The target is a DNA-binding response regulator of the OmpR family from Hyphomicrobiales, possibly a single domain of it.

Target sequence: MPNTLQNLNILIVEDEVITAMDVAATVEYAGGTVLGPCNSVQDALDLIEHNTIHAAILDVNLRDGDVWPLLERLRAHGIFVIVYSSAGLPKEMTKRHPGLSFFHKPMPHAVLARALINAF

Starting nanobody, numbered sequentially along its chain: QVQLQESGGGLVQAGGSLRLSCAASGITVSSVVGAWYRQTPGKQRERIAIILIDGSTSYVDSVKGRFTISRDDAKNTMYLQMNSLIPEDTAVYYCNLINYSPSKNEKFWGRGTQVTVSS

Predicted structure:
């Protein structure tokens, strides 16, 4: 499919290496440009400061802190966010972000790519 | 109620230029993500340009260097400047505004405007 994610920058924040690489490959097969993948909140913040981000795929389970302030920053700047995690969303986050795209691990990663394509 | 109205389409000779306008009401153009799509009969709708809230832009390769997406906050209008047009650019062009705010993910579409590029 031509031009599905062409020239869109997709931030991937995921601390499990094989998952991160497979999600990145899936985004790249759809034509997207991967920023990262990175495994920490701080690396993600650095990428956000120095790059244009069109969308992000975030894991809840990160080694260096709470992903929720990162999510809130991205959504406040109008960036489409997918949460992809084996943990459930806390109820307060569901209430604050009723339109948030959430996918529970494991999923075929083409599902994530389709969600990105449908967002644009 | 959000309404989007495209204008500026029409017939143009190859090599020519057109500027499409997307006038918005019920939504502030500079507060959301903007995009232009196009569709030819029998094909899927194609995203060709996007403008983020911070003004950053991205284009698909087929239009990069020829098309420019922009917006005018005072007129609450998004634009697509199309230069060096070729017959392959013939399509219905749609504006799209997308609100990824914390409360909702909402997409709004215009009705489309025809662009026809003759050789």
């Amino acid at each position: 499919m031509p031009n599905t994610l062409q020239n869109l920058n997709i931030l991937i924040v995921e601390d499990e290496v094989i998952t991160a690489m497979d999600v990145a490959a899936t985004v790249e097969y759809a034509g997207g440009t991967v920023l990262g993948p990175c495994n920490s909140v701080q690396d993600a913040l650095d990428l956000i400061e120095h790059n244009t981000i069109h969308a992000a795929i975030l894991d809840v389970n990160l080694r260096d802190g709470d992903v929720w302030p990162l999510l809130e920053r991205l959504r406040a700047h109008g960036i489409f966010v997918i949460v992809y995690s084996s943990a459930g969303l806390p109820k307060e986050m569901t209430k604050r972000h009723p339109g948030l795209s959430f996918f529970h691990k494991p999923m075929p990663h083409a599902v994530l790519a389709r969600a990105l394509i449908n967002a644009f | 109620q959000v309404q989007l109205q495209e204008s500026g389409g029409g017939l143009v000779q190859a090599g020519g230029s057109l500027r499409l306008s997307c006038a918005a009401s019920g939504i502030t153009v500079s507060s959301v993500v903007g995009a232009w799509y196009r569709q030819t009969p029998g094909k899927q709708r194609e995203r060709i340009a996007i403008i983020l809230i911070d003004g950053s832009t991205s284009y698909v390769d087929s239009v990069k260097g020829r098309f420019t997406i922009s917006r005018d906050d005072a007129k609450n209008t998004m634009y697509l400047q199309m230069n060096s047009l070729i017959p392959e650019d013939t399509a219905v062009y749609y504006c799209n505004l997308i609100n990824y705010s914390p409360s909702k993910n909402e997409k709004f579409w215009g009705r489309g405007t025809q662009v026809t590029v003759s050789s």

All structures and outcomes here are a structural model's predictions, plausible but never measured.

## Round 1: Positions 53 and 102

What happens when the binder takes p.Ile53Thr + p.Pro102Val, in CDR2 and CDR3? Predicted affinity is about the same, so the starting design remains the baseline. Thr53 trades packing against target His77 for a hydrogen bond to its backbone. Val102 loses proline's backbone bond to target Arg75 and its contact with target His97. Gains and losses may cancel.

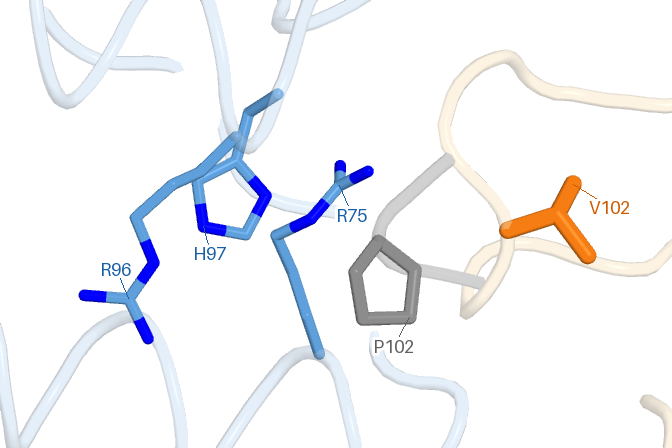
The p.Pro102Val swap, with the old side chain gray, the new one orange, and target Arg75, Arg96 and His97 blue. Each close-up shows one of several predicted models, with close polar atoms joined by dashes; the text goes by what most predictions agree on, which may be fewer bonds.

## Round 2: Positions 33 and 58

Does one extra carbon at each of two sites, p.Val33Ile + p.Ser58Thr, matter? The modelled interface improves, and this becomes the baseline. In CDR1, residue 33 only grazes target Gly78 either way. In CDR2, Ser58 bonds to the backbone of target Asn7, whereas Thr58 packs against target Asn7 and His54 and hydrogen-bonds to the latter. Pairing a methyl with a hydroxyl may suit this spot, though the swaps come together here.

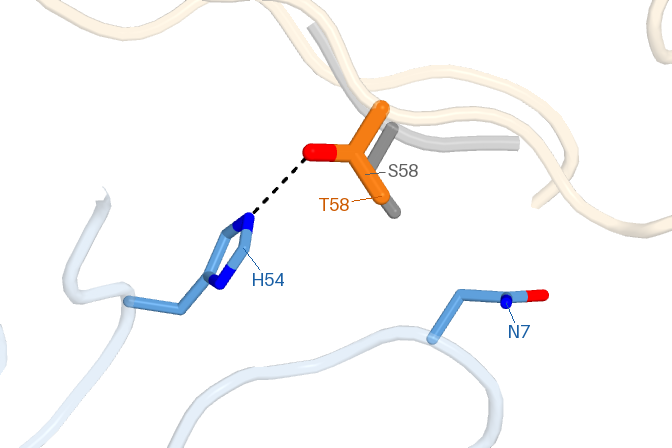
The p.Ser58Thr swap beside target Asn7 and His54.

## Round 3: Positions 53 and 56

How does CDR2 take p.Ile53Phe + p.Ser56Asn? This variant is less likely to bind, by the model, and is dropped. Both sites gain contact: Phe53 rests on target His77, and Asn56 hydrogen-bonds to target Thr52. Elsewhere, binder Ile50 leaves target Phe120 as binder Ile98 meets it. These contacts do not readily explain the decline.

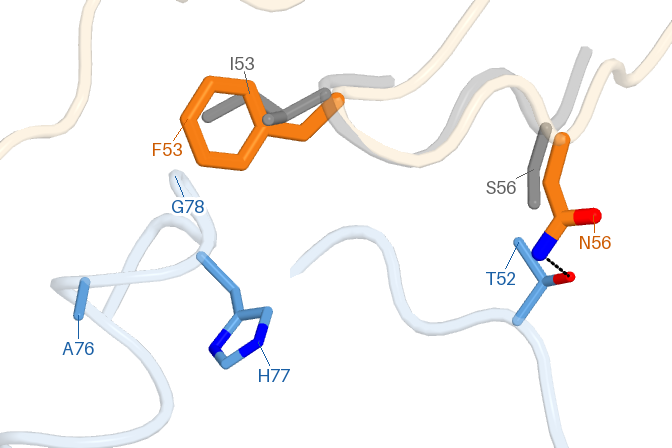
The p.Ile53Phe + p.Ser56Asn swaps near target Thr52, His77 and Gly78.

## Round 4: Positions 56 and 105

What if two polar residues turn hydrophobic, with p.Ser56Leu + p.Asn105Trp? Predicted affinity is far lower, and the baseline stands. Ser56 only brushes target Thr52, while Asn105 in CDR3 bonds to the backbone of target Gly99. The variant cannot be placed reliably, so crowding by tryptophan is only a guess.

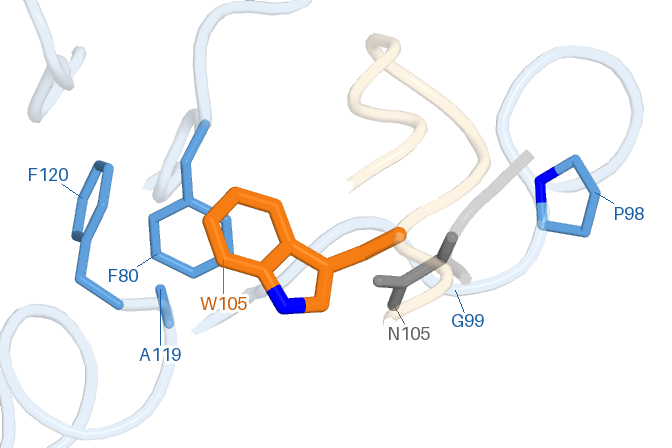
The p.Asn105Trp swap, overlaid on the baseline pose, near target Phe80, Pro98 and Gly99.

## Round 5: Positions 98 and 102

What would you expect from p.Ile98Leu + p.Pro102Ala in CDR3? The pair is expected to enhance affinity, and both swaps are kept. Ile98 hardly reaches target Ala119, but Leu98 lies against target Phe120, perhaps because it branches farther from the backbone. Ala102 gives up proline's packing and its backbone bond to target Arg75, while binder Ser103 gains contact with target Pro98.

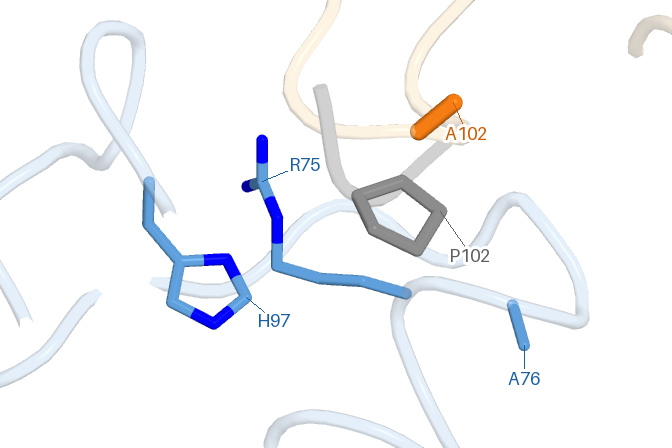
The p.Pro102Ala swap with target Arg75, Ala76 and His97.

## Round 6: Positions 50 and 100

And if CDR2 and CDR3 receive p.Ile50Thr + p.Tyr100Trp? The modelled interface deteriorates sharply, and neither swap stays. In the baseline, Ile50 packs against target His54, and Tyr100 sits on target Phe80 and Ala119, bonding to the latter's backbone. No dependable pose emerges for the variant. Threonine may be too polar, or tryptophan too large.

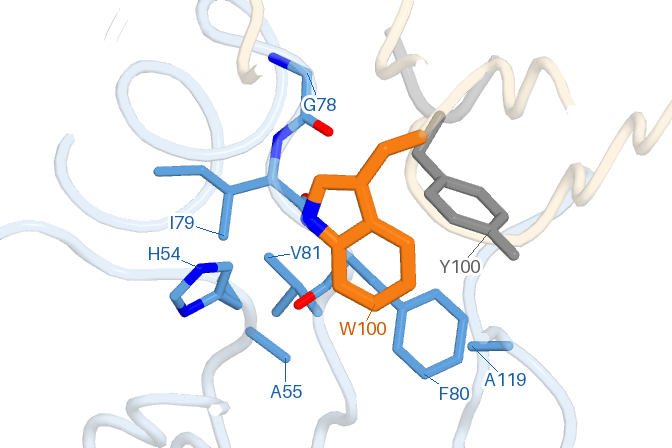
The p.Tyr100Trp swap, overlaid on the baseline pose, among target Gly78, Phe80 and Ala119.

## Round 7: Positions 58 and 59

How do the neighboring swaps p.Thr58His + p.Tyr59Phe fare? They are expected to hurt badly and are discarded. Thr58 engages target Asn7 and His54, while Tyr59 merely skims that asparagine. The variant's placement is uncertain, but a histidine ring may not fit where threonine does.

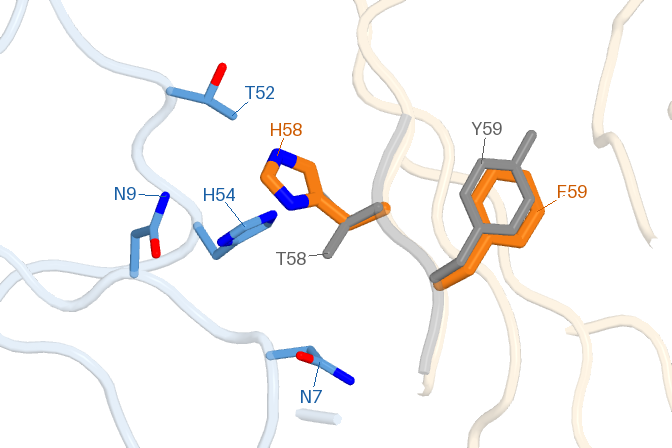
The p.Thr58His + p.Tyr59Phe swaps near target Asn7, Thr52 and His54.

## Round 8: Positions 100 and 107

What does p.Tyr100Ile + p.Lys107Arg do in CDR3? By the model, binding becomes much less likely, so the baseline holds. Ile100 packs against target Arg75 and Phe80, but its side chain cannot make tyrosine's bond to target Ala119. Residue 107 moves its hydrogen bond from the backbone of target Asn118 to that of Ala119. Binder Ile50 and Leu98 also lose their packing, suggesting a wider disturbance.

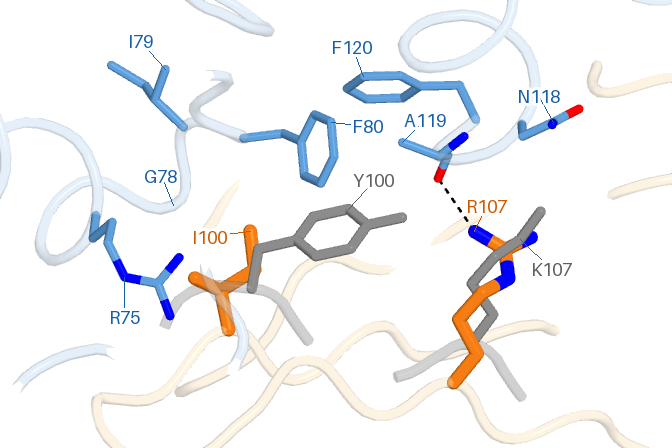
The p.Tyr100Ile + p.Lys107Arg swaps with target Arg75, Phe80, Asn118 and Ala119.

## Round 9: Positions 53 and 58

What comes of trimming CDR2 with p.Ile53Val + p.Thr58Ala? Predicted affinity is lower, and the pair is set aside. Val53 scarcely reaches target His77, where isoleucine packs. Ala58 loses threonine's hydrogen bond and close fit at target His54, which binder Ile50 also leaves. New backbone bonds from binder Tyr59 and Asp61 apparently do not compensate.

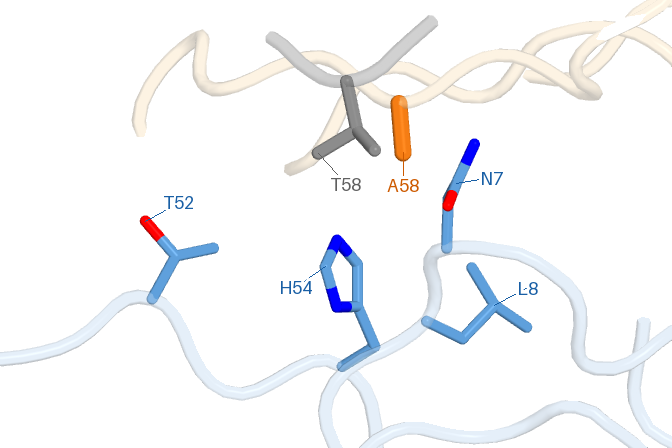
The p.Thr58Ala swap beside target Asn7, Leu8 and His54.

## Round 10: Positions 100 and 104

Where does p.Tyr100Val + p.Lys104Tyr lead? It is expected to reduce affinity and is not kept. Val100 packs against target Gly78 and Phe80 but lacks the bond to target Ala119, again suggesting that this position needs a polar group. Lys104 only grazes target Arg75, and Tyr104 finds no lasting partner.

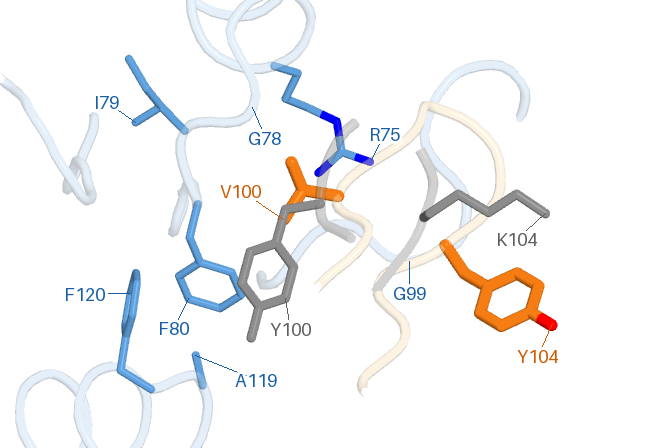
The p.Tyr100Val + p.Lys104Tyr swaps near target Arg75, Gly78, Phe80 and Ala119.

## Round 11: Positions 53 and 58

What about p.Ile53Thr + p.Thr58Ser, which puts a hydroxyl at both sites? The modelled interface deteriorates, leaving the baseline in place. Thr53 again exchanges packing for a bond to the backbone of target His77. Ser58 returns to the backbone of target Asn7 and lets go of target His54. Alongside round 2, this suggests that threonine's methyl matters at 58.

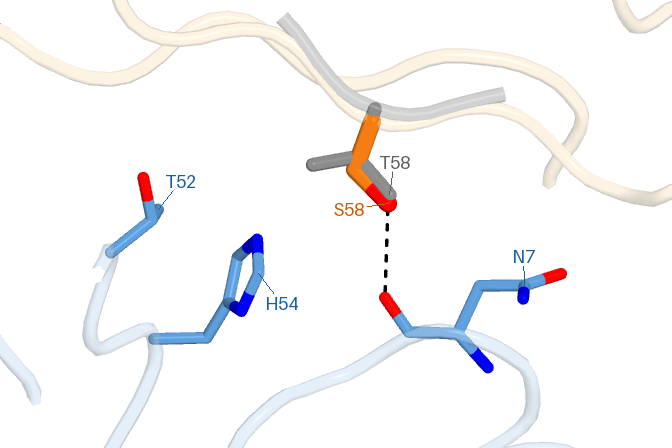
The p.Thr58Ser swap with target Asn7, Thr52 and His54.

## Round 12: Positions 98 and 103

How does CDR3 respond to p.Leu98Gln + p.Ser103Leu? The design is far less likely to bind, by the model, and is dropped. In the baseline, Leu98 meets target Phe120 and Ser103 meets target Pro98. The variant has no trustworthy pose, though polar glutamine may suit the aromatic ring poorly, and leucine may crowd the proline.

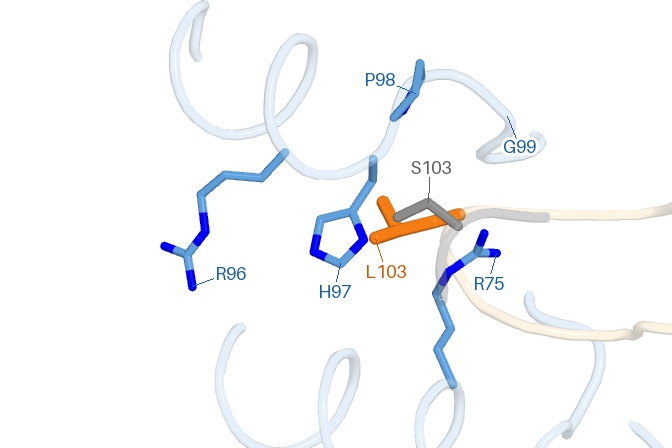
The p.Ser103Leu swap, overlaid on the baseline pose, near target His97, Pro98 and Gly99.

## Round 13: Positions 56 and 59

What if CDR2 gains one tyrosine and loses another, through p.Ser56Tyr + p.Tyr59Ile? This is expected to hurt, so the baseline stays. Tyr56 packs against target Thr52, which serine hardly reaches, and residue 59 remains marginal at target Asn7. Binder Thr58, however, stops packing against target His54, which may outweigh the gain.

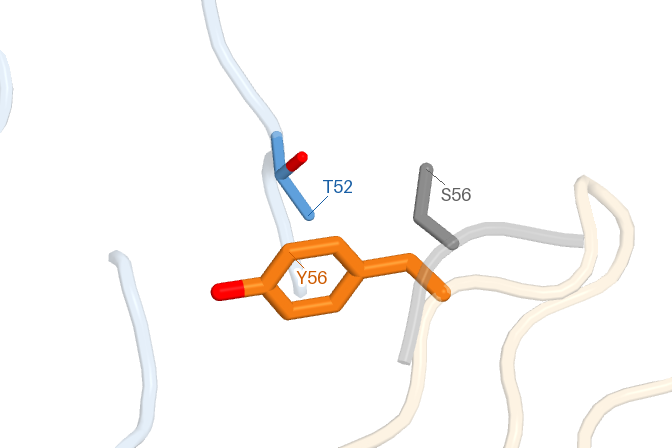
The p.Ser56Tyr swap beside target Thr52.

## Round 14: Positions 33 and 98

Does p.Ile33Ala + p.Leu98Phe shift the balance? Predicted affinity is essentially unchanged, and the baseline is retained. Ala33 loses only a faint contact with target Gly78, while Phe98 packs against target Phe120 as leucine does. Position 98 seems to accept either hydrophobic shape.

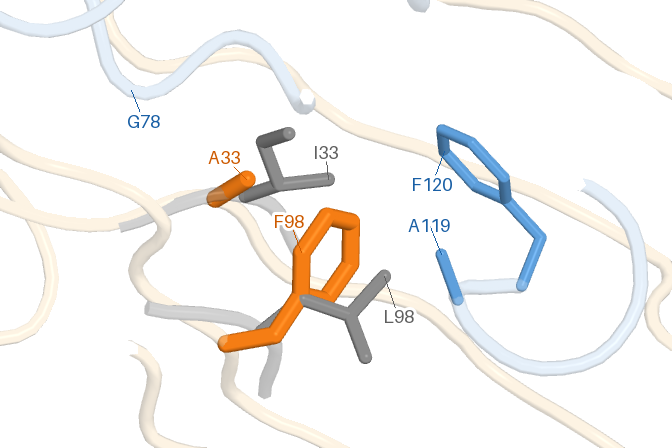
The p.Ile33Ala + p.Leu98Phe swaps with target Gly78, Ala119 and Phe120.

## Round 15: Positions 100 and 104

What follows from p.Tyr100His + p.Lys104Arg? Predicted affinity is higher, and both swaps enter the baseline. His100 keeps the contact with target Phe80 and the bond to the backbone of target Ala119, and now packs against target Phe120. Arg104 only brushes target Gly99. Nearby, binder Ser103 gains a backbone bond with that glycine, and binder Asn105 meets target Phe80. A smaller ring that still donates a hydrogen bond may let the loop settle closer.

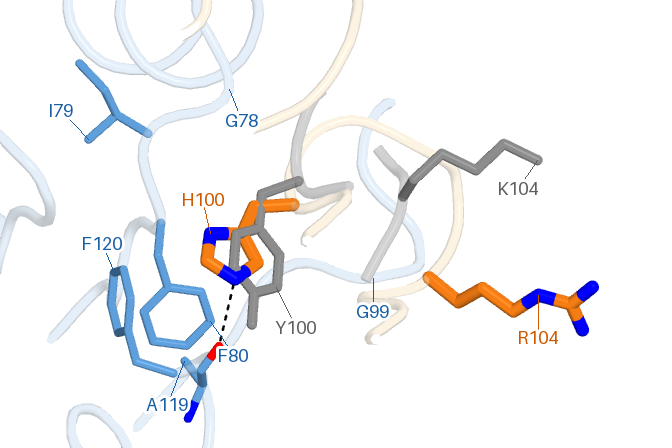
The p.Tyr100His + p.Lys104Arg swaps among target Phe80, Gly99, Ala119 and Phe120.

## Round 16: Positions 53 and 100

How does p.Ile53Thr + p.His100Tyr compare? It is expected to reduce affinity greatly and is rejected. Thr53 bonds to the backbone of target His77 once more. Tyr100 keeps the bond to target Ala119 and adds a backbone bond to target Arg75, but leaves target Phe120, while binder Asn105 comes off target Phe80. That lost packing may matter, although Thr53 could share the blame.

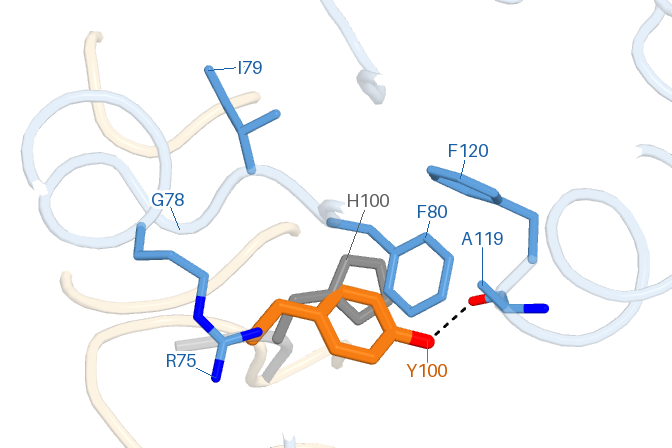
The p.His100Tyr swap near target Arg75, Phe80, Ala119 and Phe120.

## Round 17: Positions 50 and 100

What would you predict for p.Ile50Gln + p.His100Trp? The modelled interface deteriorates severely, and the baseline holds. Ile50's contact with target His54 and His100's with target Phe80 and Phe120 give way to an unresolved pose. As in round 6, a polar residue at 50 accompanies tryptophan at 100, so their effects cannot be separated.

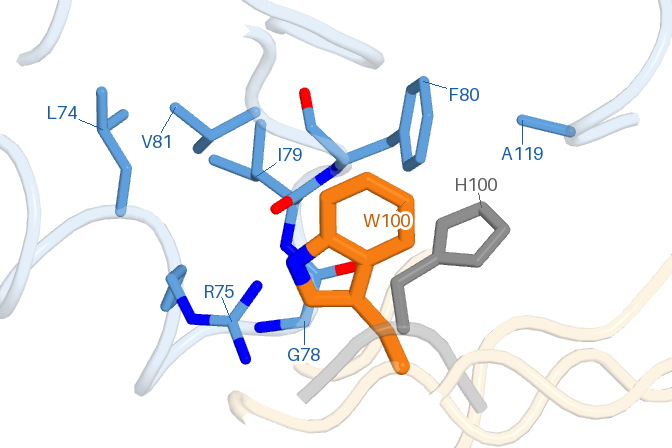
The p.His100Trp swap, overlaid on the baseline pose, among target Arg75, Phe80 and Ala119.

## Round 18: Positions 58 and 102

What is the effect of p.Thr58Val + p.Ala102Trp? Predicted affinity is much lower, and neither swap is kept. Valine matches threonine's shape but lacks the hydroxyl for bonding to target His54, and tryptophan adds bulk where alanine just skims target Arg75. Without a reliable pose, either could be responsible.

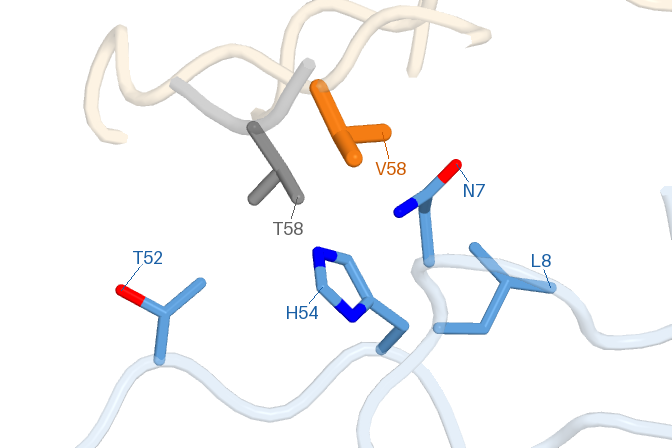
The p.Thr58Val swap beside target Asn7, Leu8 and His54.

## The resulting design

The best design comes from round 15 and is far more likely to bind than the start, by the model. It carries p.Val33Ile + p.Ser58Thr + p.Ile98Leu + p.Tyr100His + p.Pro102Ala + p.Lys104Arg.

Final sequence: QVQLQESGGGLVQAGGSLRLSCAASGITVSSVIGAWYRQTPGKQRERIAIILIDGSTTYVDSVKGRFTISRDDAKNTMYLQMNSLIPEDTAVYYCNLLNHSASRNEKFWGRGTQVTVSS

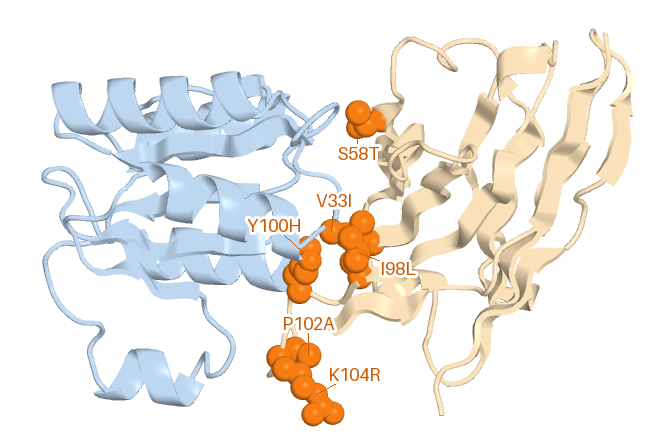
The final complex, with the target pale blue, the binder pale orange, and side chains that differ from the start as orange spheres.

So what does this target want? In CDR3, the predictions favor a compact, hydrogen-bonding ring at 100, against target Phe80, Ala119 and Phe120, and a hydrophobic leucine or phenylalanine at 98, against target Phe120. Small, polar Ser103 and Asn105 hold the backbone of target Gly99, and Lys107 bonds to the target's C-terminal backbone.

In CDR2, they favor threonine at 58, which both packs and bonds at target His54, with hydrophobic Ile50 and Leu52 against the same residue. Framework Tyr37 and Arg47 add hydrogen bonds but are never varied.

Since every swap comes paired, the cautions are inferences. The predictions disfavor tryptophan at 100, 102 or 105, aliphatic residues at 100, polar residues at 50 or 98, and every replacement tried for Thr58. Overall, they favor modestly sized side chains that combine close packing with a well-placed hydrogen bond.